Recognition of a strand surface on HypC by an antibody Fv

A glutamine, polar yet surrounded by the antibody's aromatic rings, was the most distinctive residue of the site. It lay among isoleucines and charged side chains on the strands of HypC, a hydrogenase expression/formation protein from Sulfolobaceae. The structures and effects on binding described here were a prediction model's presumably reasonable guesses, and none was measured.

Target sequence: MEYDPYDIAHVGKIIEIQGEEARVDFNGIIRNVKISLVNAKVGDYVLVHAGYAIKVLNAEEVEEDLKNKLKSLLSD

Starting Fv: VH: EVQLQQSGAELVRPGSSVKISCKGSGYDFTNGSMNWVKQRPGQGLEWIGQINFGLGSANYNGKFKGKATLTADKSSSTAYMQLSSLTSEDSAVYFCASFLWWDDEYSSFWGQGTSVTVSS VL: DIVLTQSPASLTVSLGQRATISCRASESVSDDFGSDLHWYQQKPGQPPKLLIYRASNLASGIPARFSGSGSRTDFTLTINPVEADDVATYYCQQGFYRLLTFGGGTKLEIK

Structure prediction before any mutation:
Amino acid sequence: MEYDPYDIAHVGKIIEIQGEEARVDFNGIIRNVKISLVNAKVGDYVLVHAGYAIKVLNAEEVEEDLKNKLKSLLSD
Amino acid sequence: EVQLQQSGAELVRPGSSVKISCKGSGYDFTNGSMNWVKQRPGQGLEWIGQINFGLGSANYNGKFKGKATLTADKSSSTAYMQLSSLTSEDSAVYFCASFLWWDDEYSSFWGQGTSVTVSS
Amino acid sequence: DIVLTQSPASLTVSLGQRATISCRASESVSDDFGSDLHWYQQKPGQPPKLLIYRASNLASGIPARFSGSGSRTDFTLTINPVEADDVATYYCQQGFYRLLTFGGGTKLEIK
Repeated sequence: MEYDPYDIAHVGKIIEIQGEEARVDFNGIIRNVKISLVNAKVGDYVLVHAGYAIKVLNAEEVEEDLKNKLKSLLSD
Repeated sequence: EVQLQQSGAELVRPGSSVKISCKGSGYDFTNGSMNWVKQRPGQGLEWIGQINFGLGSANYNGKFKGKATLTADKSSSTAYMQLSSLTSEDSAVYFCASFLWWDDEYSSFWGQGTSVTVSS
Repeated sequence: DIVLTQSPASLTVSLGQRATISCRASESVSDDFGSDLHWYQQKPGQPPKLLIYRASNLASGIPARFSGSGSRTDFTLTINPVEADDVATYYCQQGFYRLLTFGGGTKLEIK
């Protein structure tokens, strides 16, 4: 399974919305993200790829992301 | 037109508390944040923190943890900052500021400033 | 916290000349989508006014004699030509991190 850097997606929390753009918090780093492809609200966790939110995560998916981030911290 | 209107000047005694307000109009603040900035006479700008209207939570500059408490009333688009245990070091002008973006553009809107004078 | 260091702290220039103000960040404030570094002008008794956003974009209503450049950690505000109305203090500010910071300021005076 080949790693494709253009397919990297990141999970972040929407903290502000203005129109079809949002500020998303990626563990302390804030990015502007376009949300035109999803129906998201402030407080939602979203999967972000190439500057776009592509999915609003449900509770199970958010929990899984937190577990993966913790595993990453403990491994390195 | 986006406007940020701050409460009036305060003259207070050391050891007391003060609460200043910033009312936003001309924009829907329910999905945004309000920032607070301190400026002592003849000195630079210090970011105190921001209060998020949607989340109801605040982020603080560590220097101001325990000094400033940020809150917001979403329904009136009003942000508040309470400063506690006042000393002469707290005498300053305090600004609220909102940063708005859309498409390729970015704007900042600032309140007129609230002067707080701590004197014995 | 990200420290923004401005230089010089004060600057005196003649009308019609070029003024150059530097802002250096202790860590990068840029990514593939740009720099979250902004420049403000502040005159006494007034709130700051946005001049340049995201390093190099001229804010609405700001004259073209103001310009910004730089990326990552090194940024420059240029005023050319300097006019009398430019007497003010100038600040850089980053919003790349959750904890925002301002530079220490540069006071511009006319000779």

Numbering is sequential along each chain. Antibody residues are marked VH or VL, and unmarked residues belong to the target.

At the start, the glutamine, Gln18, touched VH Tyr27, VH Leu100, VH Trp101 and VH Trp102. The light chain bound around Ile29 and Ile30 and formed salt bridges to Arg23, Asp25 and Arg31. Each round modified the incumbent, the best design up to that point.

The first variant, with VH L55I, VL F33Y and VL D36Y, was predicted to bind far more weakly than the incumbent. VH Leu55 had rested against Lys13, Ile15 and Val42, and VL Asp36 had paired with Arg23, whereas VL Phe33 had no stable partner. The variant could not be placed reliably. Lost charge or altered branching may have been responsible.

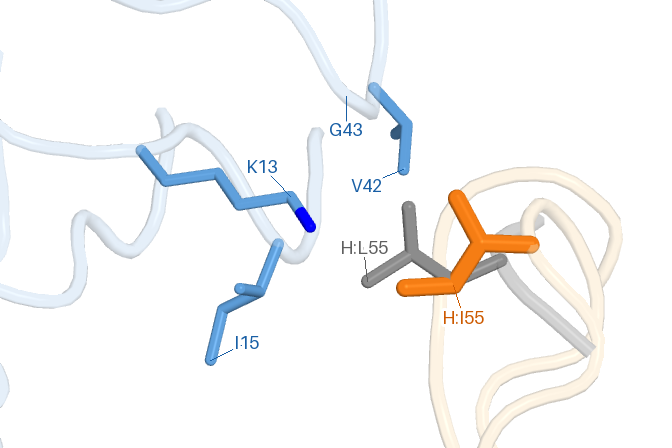
VH L55I near Lys13, Ile15 and Val42, laid onto the earlier pose, with the old side chain gray, the new one orange and target residues blue. Dashes in these pictures mark polar contacts in a single prediction; the discussion ignores those that don't recur across predictions.

Round 2 evaluated VH S33A, G54S and L55W, and predicted binding fell sharply. Alanine lacked the hydroxyl that VH Ser33 had offered Glu16, while the other substitutions added bulk beside Val42. Without a dependable pose, crowding and the missing hydrogen bond both remained possible causes.

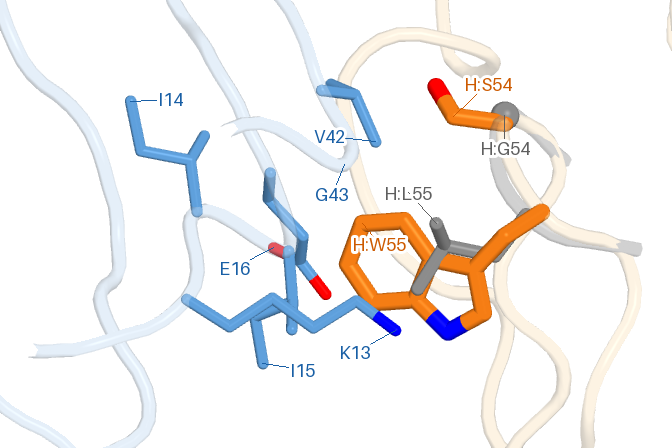
VH L55W and G54S, laid onto the earlier pose, near Lys13, Ile15 and Val42.

The combination of VH N31S, VH N52H and VL R98Y was predicted to preserve affinity, and the incumbent stayed. VH Ser31 lost the asparagine's backbone hydrogen bond to Ile17. VH His52 exchanged a bond to the Ile15 backbone for one to Glu16. VL Tyr98 gave up the arginine's salt bridge to Asp25, but kept the backbone bond to Gly28 and lay against Ile15 and Ile30. Gains and losses may have cancelled.

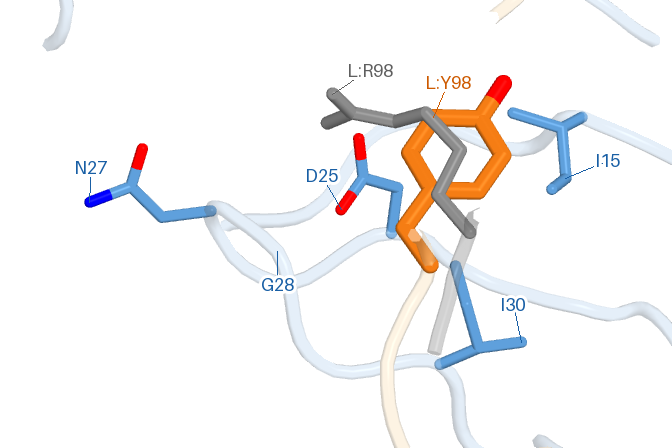
VL R98Y with Ile15, Asp25, Gly28 and Ile30.

With VH L55A, VH D103G and VL R98E, binding was expected to be much weaker. Alanine shortened a hydrophobic contact, glycine could loosen the CDR-H3 loop at Glu21, and glutamate put a negative charge where arginine had met Asp25. Repulsion was plausible, but no trustworthy complex emerged to show it.

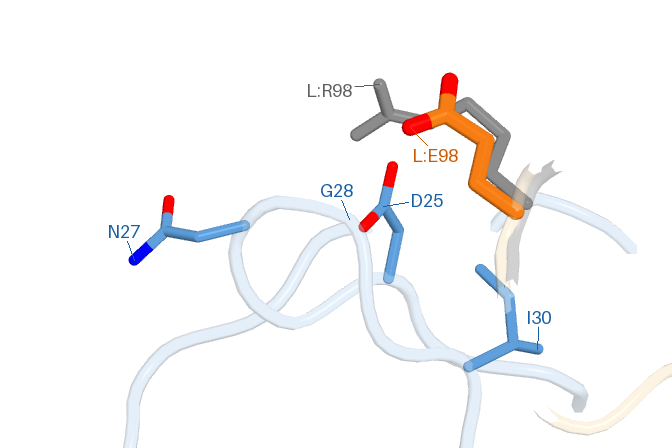
VL R98E with Asp25, Gly28 and Ile30.

Round 5 tested VL D36M alone, which was predicted to bind more weakly than the incumbent. Neutral methionine could not replace the salt bridge to Arg23. Although the new pose was uncertain, this isolated substitution suggested that the carboxylate mattered.

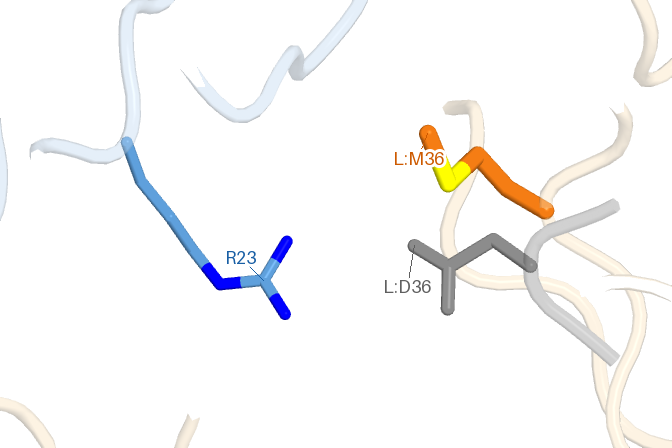
VL D36M beside Arg23.

The set VH D103H, VL F33Y and VL R98M was predicted to lower affinity and gave no clear pose. Histidine removed a negative charge near Glu21 but added bulk, and methionine abandoned the pairing with Asp25. Since the tyrosine variant had tolerated losing that pairing, charge alone was an incomplete explanation.

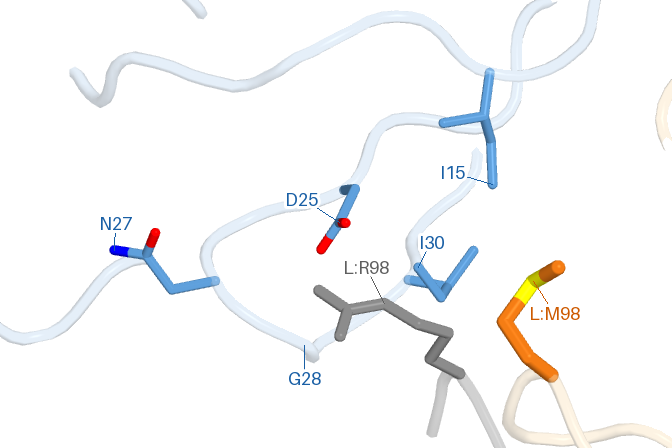
VL R98M with Ile15, Asp25, Gly28 and Ile30.

A variant bearing VH N31Q, VH S33N and VL D31E was expected to bind far more weakly. The original residues had engaged Ile17, Glu16 and Arg31, respectively. Each replacement was still polar but longer, which may have misaligned these interactions, though the resulting arrangement was unresolved.

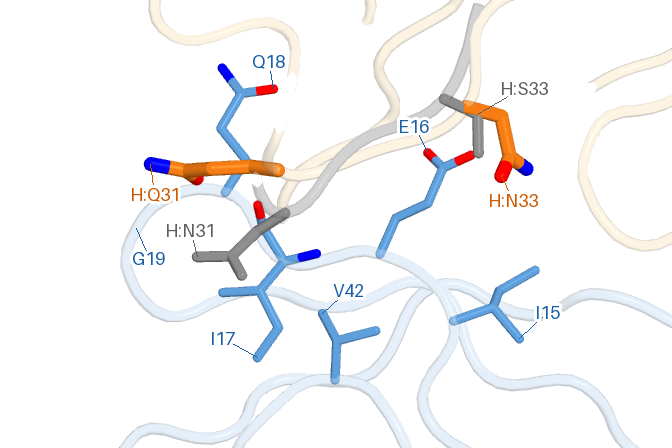
VH N31Q and S33N, laid onto the earlier pose, near Glu16, Ile17 and Val42.

Round 8 evaluated VH Q50Y, VH D103K and VL R98N, and modelled binding was again much weaker. VH Gln50 had only grazed Glu16. Lysine might have complemented Glu21, but it arrived with a bulky tyrosine and a short asparagine unable to form the Asp25 salt bridge. No reliable pose was available to separate their effects.

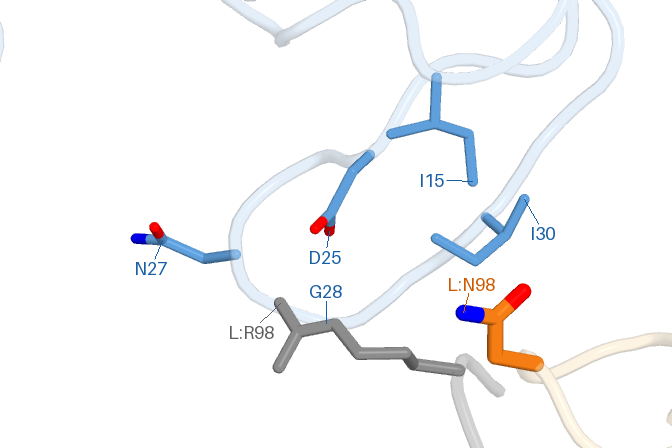
VL R98N with Asp25, Gly28 and Ile30.

Together, VH G32A, VH W102Y and VL F96I were predicted to reduce affinity. VH Gly32 had brushed Glu16, and VH Trp102 had leaned on Gln18. VL Phe96 had lain against Ile29 and Arg31 while its backbone bonded to Ile30. Reduced aromatic surface may have hurt, but the variant's placement was doubtful.

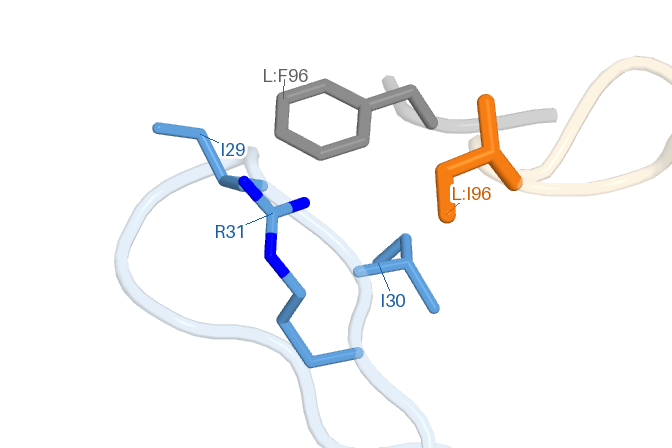
VL F96I with Ile29, Ile30 and Arg31.

The VH D103S variant was predicted to bind more strongly, and it became the incumbent. Aspartate had made a backbone hydrogen bond to Glu21 while holding a like charge close to it. Serine kept that bond and added one through its hydroxyl, although VH Leu100 lost touch with Gln18. Repulsion had apparently become attraction. Glycine, histidine and lysine had also removed the charge, but they lacked this small donor and had come with other substitutions.

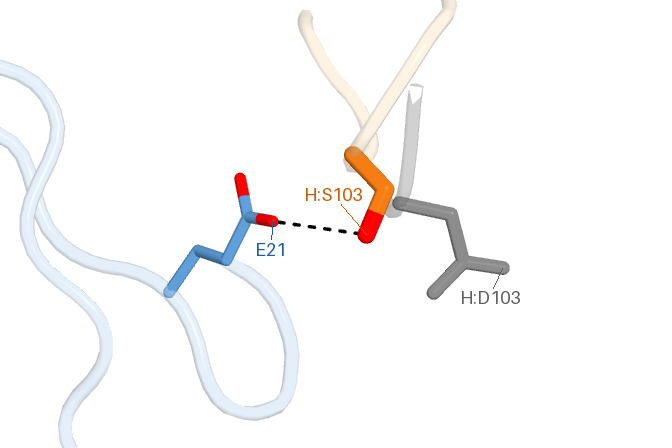
VH D103S beside Glu21.

Round 11 evaluated VH G32K, VH N52L and VL F33D; predicted binding strengthened, and all were carried forward. Where glycine had scarcely reached the target, VH Lys32 lay along Gln18 and hydrogen bonded to it and to the Ile17 backbone. VH Leu52 traded a hydrogen bond for nonpolar contact with Ile15, from which VH Leu55 withdrew. VL Asp33 only skimmed Arg31, and VH Ser33 gained a backbone bond to Glu16. The lysine's reach was an attractive explanation, but it was not tested alone.

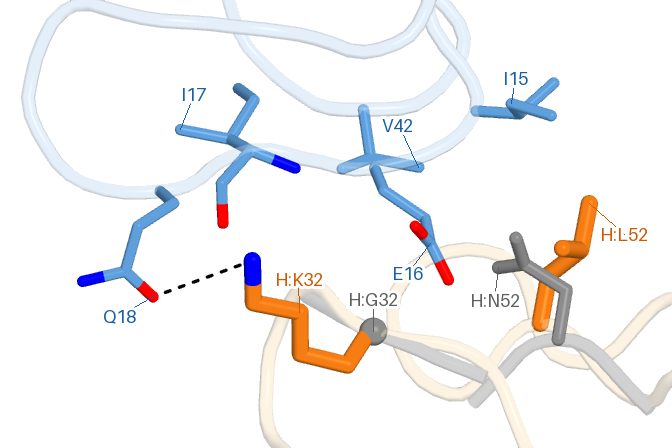
VH G32K and N52L with Ile15, Glu16, Ile17 and Gln18.

VL Y97F was predicted to leave affinity essentially unchanged and was not adopted in this round. Both rings touched Ile29, suggesting that the hydroxyl contributed little.

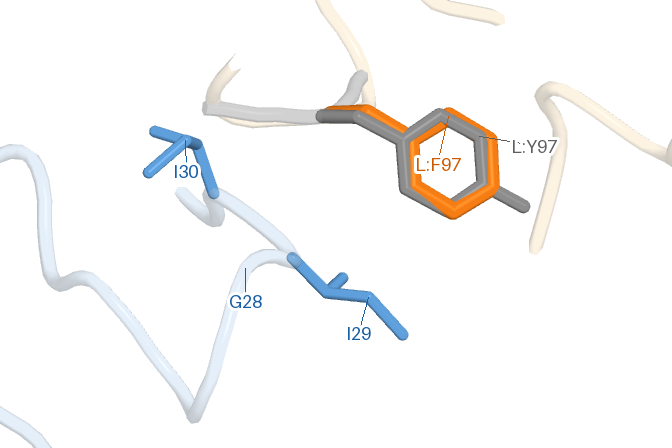
VL Y97F with Gly28, Ile29 and Ile30.

The variant with VH K32N, VH S33K and VL F96V was expected to bind far more weakly, and it had no convincing pose. Asparagine probably lacked the lysine's reach toward Ile17 and Gln18, while lysine was much larger than the serine fitted against Glu16. Valine removed the ring beside Ile29 and Arg31.

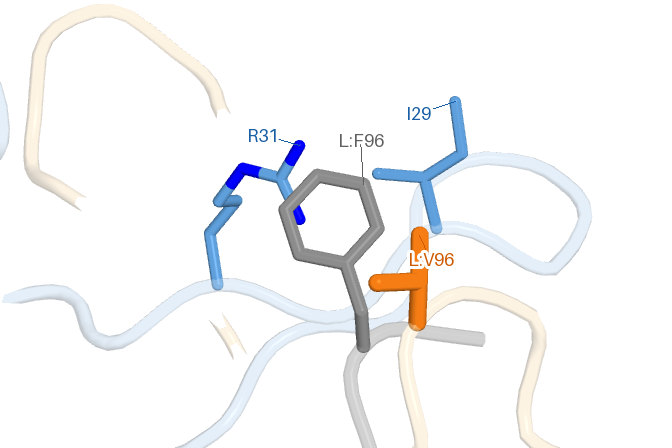
VL F96V with Ile29 and Arg31.

Round 14 evaluated VH D28N, VH Y106P and VL Y97F, which improved predicted binding and gave a new incumbent. Neither VH position touched the target steadily, before or after, and VL Phe97 still met Ile29. Elsewhere, VH Trp102 spread onto Glu16 and Ile17, and VH Trp101 gained a backbone bond to Asn32. An unfavorable approach of VL Arg54 to Arg31 disappeared, as did a backbone bond from VL Gly95 to Arg23. Because VL Y97F alone had been neutral, the VH substitutions probably acted indirectly, perhaps through proline reshaping CDR-H3.

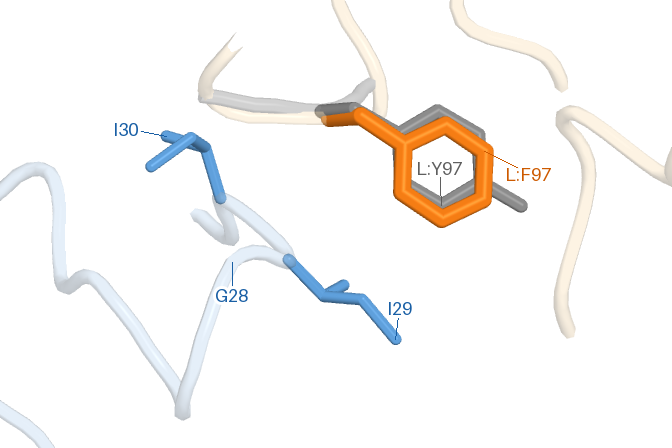
VL Y97F with Gly28, Ile29 and Ile30.

The combination of VH K32G, W102R and S103D was predicted to lower affinity greatly. Glycine lost the bonds to Ile17 and Gln18. Arginine merely brushed Glu21, where tryptophan had covered a broad patch, and aspartate restored the like charge there. New backbone bonds to Gln18 evidently did not compensate, and the light chain also lost contacts with Ile29 and Arg31.

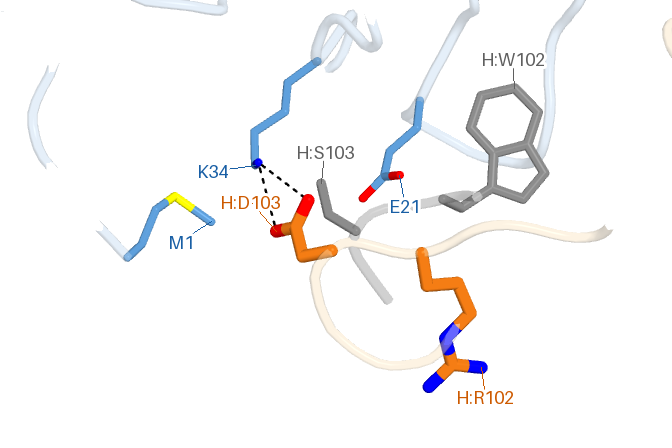
VH W102R and S103D with Met1, Glu21 and Lys34, the old binder laid onto the new pose.

The round 14 design was the best overall, with a confidently modelled interface and far stronger predicted binding than the start. It carried VH D28N, G32K, N52L, D103S and Y106P, with VL F33D and Y97F.

Final Fv: VH: EVQLQQSGAELVRPGSSVKISCKGSGYNFTNKSMNWVKQRPGQGLEWIGQILFGLGSANYNGKFKGKATLTADKSSSTAYMQLSSLTSEDSAVYFCASFLWWSDEPSSFWGQGTSVTVSS VL: DIVLTQSPASLTVSLGQRATISCRASESVSDDDGSDLHWYQQKPGQPPKLLIYRASNLASGIPARFSGSGSRTDFTLTINPVEADDVATYYCQQGFFRLLTFGGGTKLEIK

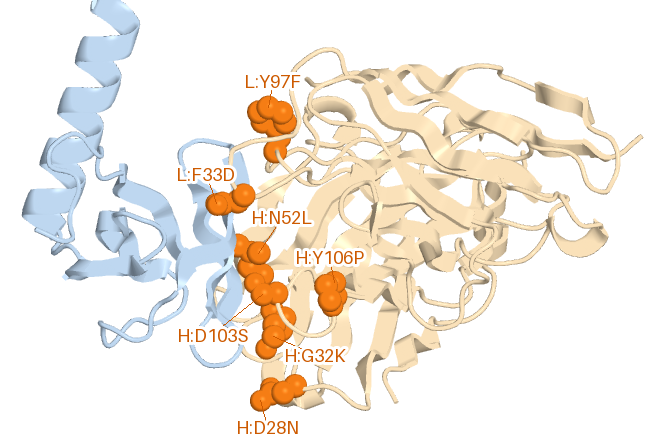
The whole final complex, with the target pale blue, the binder pale orange and side chains that differ from the start as orange spheres.

The predictions favored hydrogen bonding along Glu16 to Gln18, supplied by VH Tyr27, VH Asn31, a long VH Lys32 and a small VH Ser33. They favored a broad aromatic at VH 102 across Glu16 to Gln18 and Glu21 to Arg23, with VH Trp101 against Arg23. Leucines at VH 52 and 55 suited Ile15 and Val42. The clearest preference was for a small neutral donor at VH 103, facing Glu21.

In the light chain, the models favored rings at VL 96 and 97 against Ile29, and arginine, or possibly tyrosine, at VL 98 near Asp25. Aspartates at VL 31 and 36 met the target's arginines, both finally pairing with Arg31. Single substitutions argued against an acid at VH 103 and against losing the one at VL 36. Combined substitutions warned, less certainly, against enlarging VH 33, replacing VH Leu55, or giving up VH Trp102 or VL Phe96.